The target is subunit E of the A-type ATP synthase from Thermoplasmata: MSLDKLVAQIEEDANREIDRIIGEAKAEVEKKIKEAEKEAKKEGSLLLQRAEREFENLRRSELSRVQHEVRMDVLKKKEEIINECFSKAMERFRKLSGKEYVGFVKPLVEKSIKEVGKNCVILPSREEDKRLAKELGLSVSDEMVKATGGVVVKSKDGRVTIDNTFEGMLKRMESEIRERVGGLLFMEM

The starting design is a 64-residue minibinder: GDDDEDEKKKLFFYFFFLVLADELSDEIEEAEEEGKEDDDETLLKRPMLKAAKELAAYYKGIIS

Backbone model:
């Protein structure tokens, strides 16, 4: 048996051992790479989940802010609509004349007479008021009031003054008119 | 409050809603004649007119 065959067998055995060691090293490296990829995907998933929660919180906060703004805009629009009602009514009061105007003013004066008596003085805002006062047998002041319509009624001694002008009546009743108009227009069954 | 002031309040509320209804009715009629009955402004006036008529009728009913 030659020495050359024994040396060749030893080299072959060493090469197999080298190949085994390299194969095991490659397998270990591959395993570590796969483990690192799995951890990177897990960390990425957790970061995404955290970002999704943060965006959802921001979205909810923004929605709440917009809802508040819409509520404020609605309140402003309701106020504007009610103010329009006052403007339209006052414009119509300004257009009243003749019998129609007297029909509104006469009952107010008659109720004021019950309070202060027929010996009162009428401060007119219009010519129709002077004629109405004559019809009712009341004194008329030379002094006119500046108003869209209606009259001021004064007792003869000057102690009692009743403002029956449209502006005076409206100012005293504005809050209640706003409540009733707003209640009917904006409250739903 | 004075009872006479309460009665004057009811009368003034009646007058206020009556003249408001008259003005709105005329405005809606004018818009219909001009072909503007579907404008946002005119559409808003219809529920306002309904409210004014209801309140006028209410106050008319409780006077005296």
């Amino acid at each position: 048996m030659s020495l050359d065959k024994l040396v060749a067998q030893i080299e072959e055995d060493a090469n197999r051992e080298i190949d085994r060691i390299i194969g095991e090293a490659k397998a270990e490296v591959e395993k570590k790479i796969k483990e690192a990829e799995k951890e990177a995907k897990k960390e990425g998933s957790l970061l995404l989940q955290r970002a999704e929660r943060e965006f959802e919180n921001l979205r909810r906060s923004e929605l709440s802010r917009v809802q508040h703004e819409v509520r404020m805009d609605v309140l402003k629009k309701k106020e504007e609509i009610i103010n329009e009602c006052f403007s339209k009514a006052m414009e119509r009061f300004r257009k009243l004349s003749g019998k129609e105007y007297v029909g509104f003013v006469k009952p107010l004066v008659e109720k004021s007479i019950k309070e202060v008596g027929k010996n009162c003085v009428i401060l007119p805002s219009r010519e129709e008021d002077k004629r109405l006062a004559k019809e009712l047998g009341l004194s008329v002041s030379d002094e006119m009031v500046k108003a869209t319509g209606g009259v001021v009624v004064k007792s003869k001694d000057g102690r009692v003054t009743i403002d029956n002008t449209f502006e005076g009546m409206l100012k005293r009743m504005e809050s209640e008119i706003r409540e009733r108009v707003g209640g009917l227009l904006f409250m739903e069954m | 409050g004075d009872d006479d002031e309460d009665e004057k309040k009811k009368l003034f509320f009646y007058f206020f809603f009556l003249v408001l209804a008259d003005e709105l009715s005329d405005e809606i009629e004018e818009a219909e004649e001009e072909g503007k009955e579907d404008d946002d402004e005119t559409l808003l006036k219809r529920p306002m007119l309904k409210a004014a008529k209801e309140l006028a009728a209410y106050y008319k009913g409780i006077i005296s």

The site is a largely helical, hydrophobic surface including target F86, F93, F104, M173 and I177, bordered by charged residues such as K88, R92, E115 and E176. The binder's first helix covers most of it, while the second lies against target I81, L184 and L185. All structures and effects on binding here come from computation, not laboratory measurement. Replacements are always in the binder, and the partners they touch belong to the target.

The first variant combines L11D, F17Y, L18I and V19I. L11 rests on target P107 and K111, F17 on I177 and V181, and V19 around F93, while L18 grazes F104. It is predicted to bind far more weakly than the start. No reliable complex emerges, perhaps because aspartate and a hydroxyl suit these nonpolar contacts poorly.

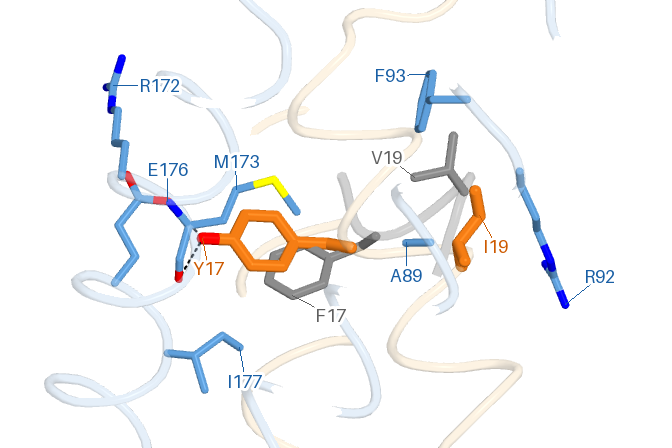
V19I and F17Y near target F93 and I177, with old side chains gray, new ones orange and target residues blue. Each close-up shows one of several predicted models, with close polar atoms joined by dashes; a bond that most other predictions lack is treated as absent in the text.

Next come K8R and D22A. K8 hydrogen-bonds to target S112 and N164, and D22 sits near the similarly charged E100. Estimated binding improves. R8 forms a salt bridge with target E115 and lies against L108 and I162, while alanine removes a likely repulsion. Either could help, and both enter the running best.

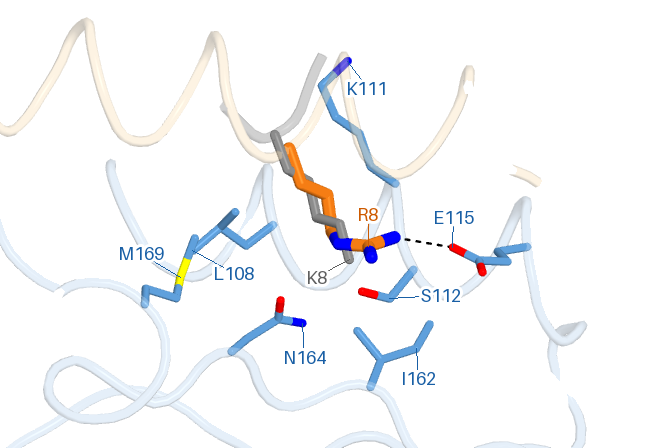
K8R among target L108, E115 and I162.

K9M, F12M, E23V and L55I alter salt bridges to target E176 and R92, a ring nestled against F93 and M173, and a leucine on V181. One would expect weaker binding. Both bridges vanish and I55 loses steady contact, plausible costs even though M12 stays in place.

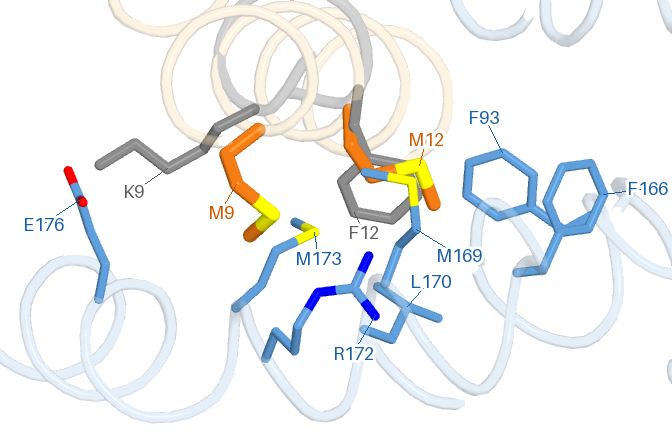
F12M and K9M beside target F93, M173 and E176.

D4R and K50T replace an aspartate near target E115 and a lysine paired with E188. Predicted binding goes down. R4 touches E115 without forming a salt bridge, so it may not repay the pairing lost with T50.

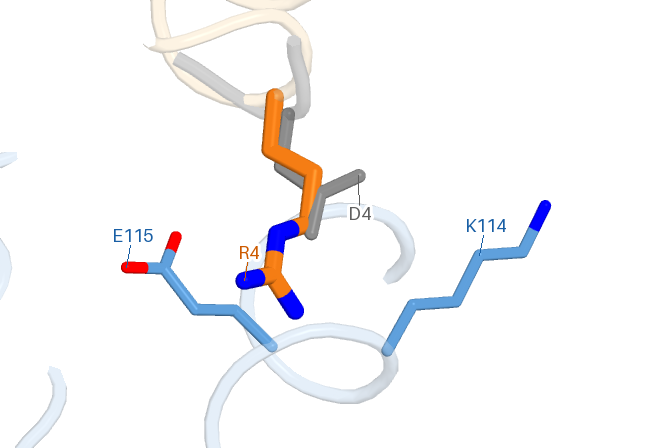
D4R beside target K114 and E115.

F13K and L20Y change a ring on target M173, E176 and I177 and a leucine on F86 and A89. In the model, this variant falls far behind the running best. K13 pairs with E176 but leaves I177, and Y20 sits on C85 and K88. Either change may weaken hydrophobic packing.

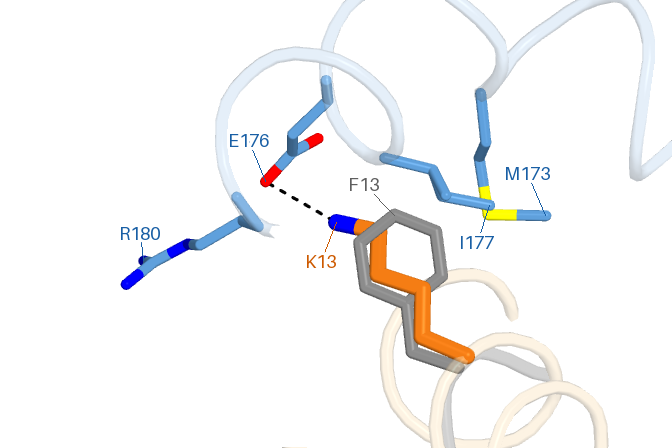
F13K near target M173, E176 and I177.

D4L, R8L, F16Y and L20V affect two neighbours of target E115 and two of F86 and A89. Estimated binding drops sharply, with no dependable placement. Losing the arginine's salt bridge while disturbing the nonpolar centre could explain this.

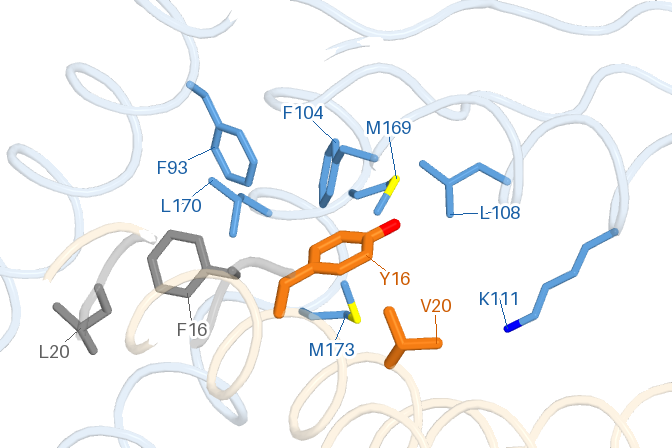
F16Y and L20V with target F93, F104 and L170.

E7D shortens a glutamate paired with target K111, and F17W enlarges the ring on I177 and V181. Binding is expected to be much weaker. D7 loses the salt bridge. W17 keeps the same partners, but its bulk may shift the helix, since binder L20 leaves target F86 and A89.

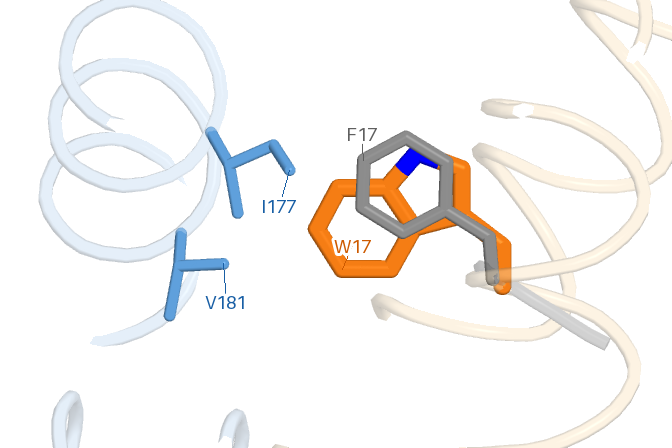
F17W against target I177 and V181.

E23Y, E41Q, L44W and E54R follow. E23 pairs with target R92, E41 and L44 touch I81, and E54 lies near E188. The predicted direction is downward. W44 reaches target I81, E84 and C85, but Q41 disengages and Y23 keeps only K88, losses that may outweigh any relief of repulsion.

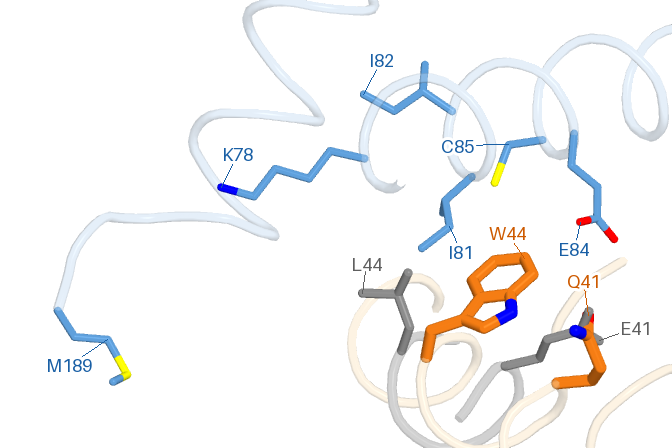
L44W and E41Q near target I81, E84 and C85.

F13I, F16Y, L20Y and P47A change residues on target M173, L170, F86 and L185, respectively. This binder is predicted to underperform the running best badly. Its placement is uncertain, possibly because two new hydroxyls face a hydrophobic surface.

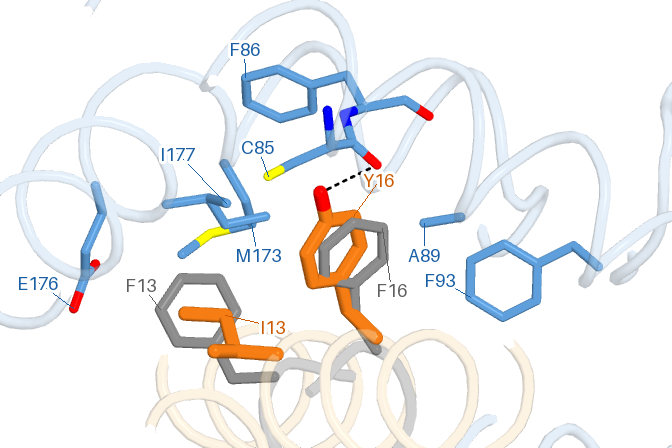
F16Y and F13I with target F86, A89 and I177.

In F12I, A22Y, L24W and E27Q, the old F12 sits among target F93, L170 and M173, A22 brushes R92, L24 touches C85 and E27 pairs with K88. Estimated binding falls steeply, leaving no trustworthy complex. Shrinking a central residue while enlarging peripheral ones may spoil the fit.

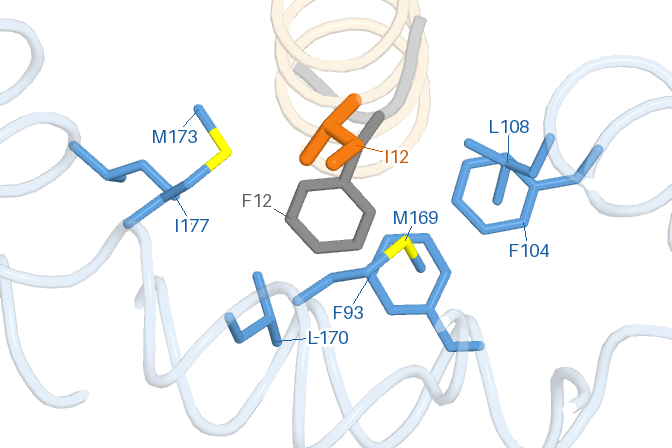
F12I among target F93, L170 and M173.

G1A, F12L, F17M and M48F alter the free first residue, two rings touching target I177, and a methionine on I82, C85 and L185. One would expect far weaker binding. No clear arrangement is found, and the loss of both rings is a plausible cause.

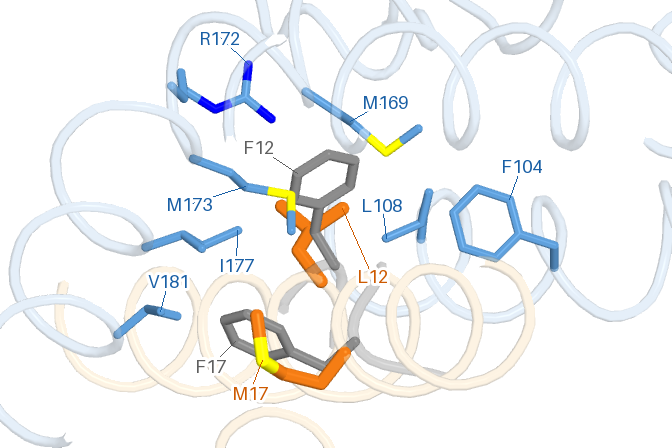
F12L and F17M near target M173, I177 and V181.

K9R and F17Q replace the partner of target E176 and the ring on I177 and V181. Computed binding heads sharply downward. R9 preserves the lysine's contacts, whereas Q17 only skims I177, making the polar glutamine the likelier cause.

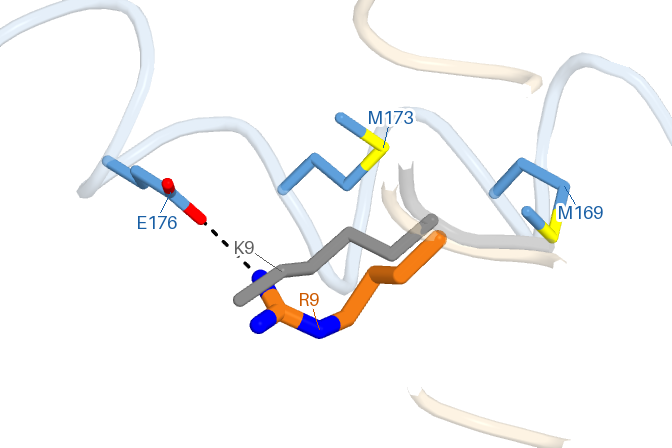
K9R beside target M173 and E176.

V19I and M48S change a valine on target R92, F93 and L96 and the methionine on I82, C85 and L185. The modelled variant trails the running best by a wide margin. I19 adds target A89, but S48 hardly reaches the surface, suggesting lost packing, though crowding by isoleucine is also possible.

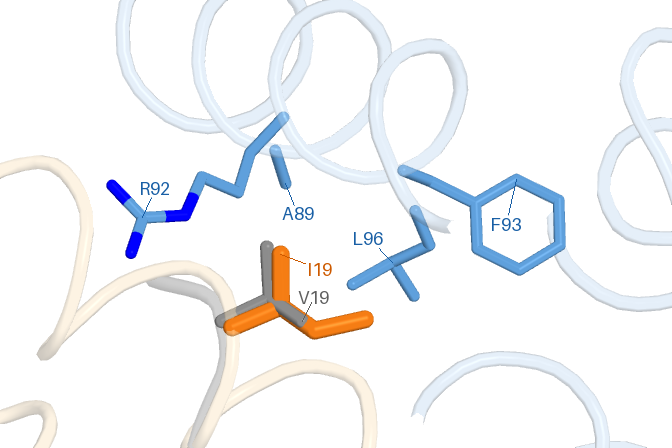
V19I among target A89, R92, F93 and L96.

D4G, L11A, E23Y and L24G replace residues touching target E115, L108, R92 and C85, respectively. Estimated binding is greatly diminished, and the binder finds no convincing position. Glycines may destabilize the helix, compounding the removal of side-chain contacts.

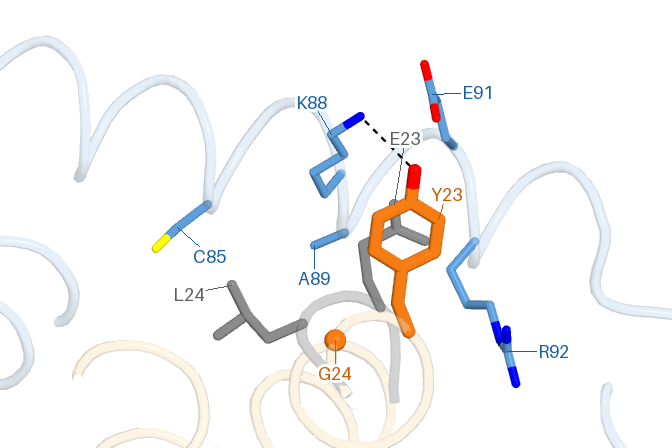
E23Y and L24G near target C85, K88 and R92.

L11V and E23R alter the leucine on target P107 and L108 and the glutamate paired with R92. Looser binding is expected. V11 retains its partners and adds K111, while R23 loses the bridge and approaches the positive K88, so charge reversal probably matters more.

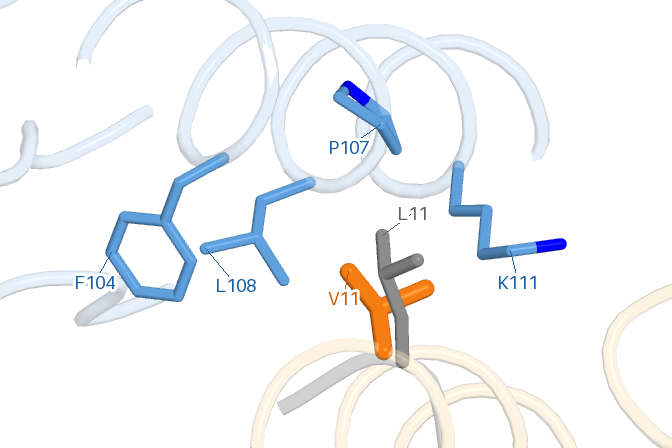
L11V against target P107, L108 and K111.

V19A, E23Q, M48I and A51V change two neighbours of target R92, the methionine on L185 and an alanine on L184. Predicted binding moves upward. A19 still touches R92 and F93, Q23 trades its salt bridge for a hydrogen bond to K95, I48 meets I81 and L185, and V51 spans L184 and L185. The helices may sit more snugly, although no single replacement can be credited. All four join the running best.

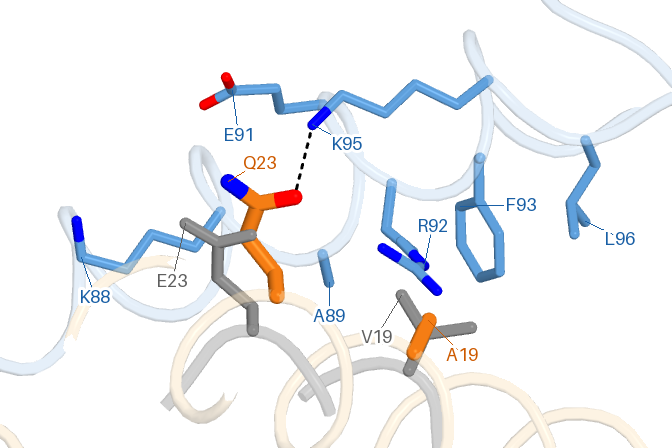
E23Q and V19A near target R92, F93 and K95.

G1K, F13K, F15Y and Q23N come next. G1 grazes target E115, F13 covers M173, E176 and I177, F15 touches F104 and Q23 bonds to K95. This variant is predicted to fall far short of the running best. K1 makes no lasting contact, K13 pairs with E176, Y15 adds F93, and N23 bonds to R92 and the K88 backbone instead of K95. These contacts do not readily explain so large a loss.

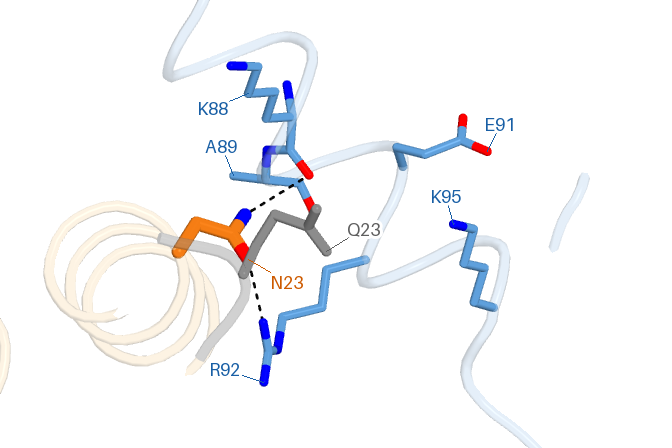
Q23N beside target K88, R92 and K95.

D4E and F13K lengthen the acid beside target E115 and replace the ring on M173, E176 and I177. Estimated binding rises, and both are kept. E4 reaches target K114, K13 pairs with E176 while still touching M173, and the backbone of binder G1 bonds to E115. Lysine plausibly suits this boundary between nonpolar and acidic surface. The earlier losses involving F13K may therefore reflect its companions, such as L20Y, though its own effect is never isolated.

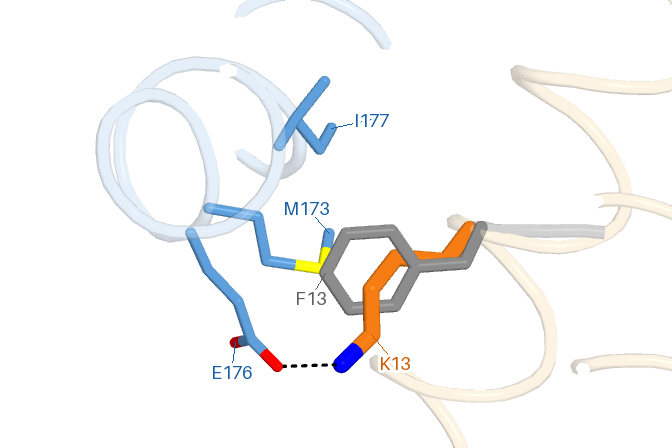
F13K against target M173, E176 and I177.

The overall best carries D4E, K8R, F13K, V19A, D22A, E23Q, M48I and A51V, and is predicted to bind far better than the start: GDDEEDERKKLFKYFFFLALAAQLSDEIEEAEEEGKEDDDETLLKRPILKVAKELAAYYKGIIS

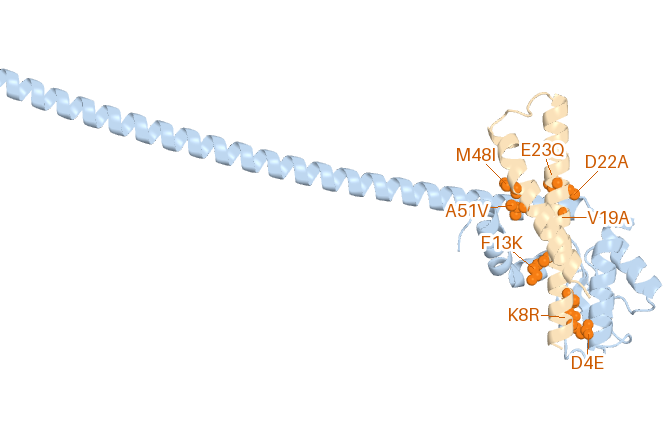
The final complex, with the target pale blue, the binder pale orange and side chains that differ from the start as orange spheres.

The predictions favor a binder whose F12, F16 and F17 cover the hydrophobic centre around target F86, F93, L170, M173 and I177, flanked by binder L11, F15 and L20. On the second helix, they favor aliphatic residues at 44, 48, 51 and 55 against target I81, V181, L184 and L185. At the rim, the preferred combination has binder R8 and K13 facing target E115 and E176, glutamate at 4, small alanines at 19 and 22, and a glutamine at 23 long enough to reach target K95.

Because replacements always come in groups, the cautions are inferences. The predictions argue against exchanging the three central phenylalanines, even for other aromatics, replacing the leucines at 11 and 20, putting serine at 48, or bringing arginine or tyrosine to position 23 beside target K88.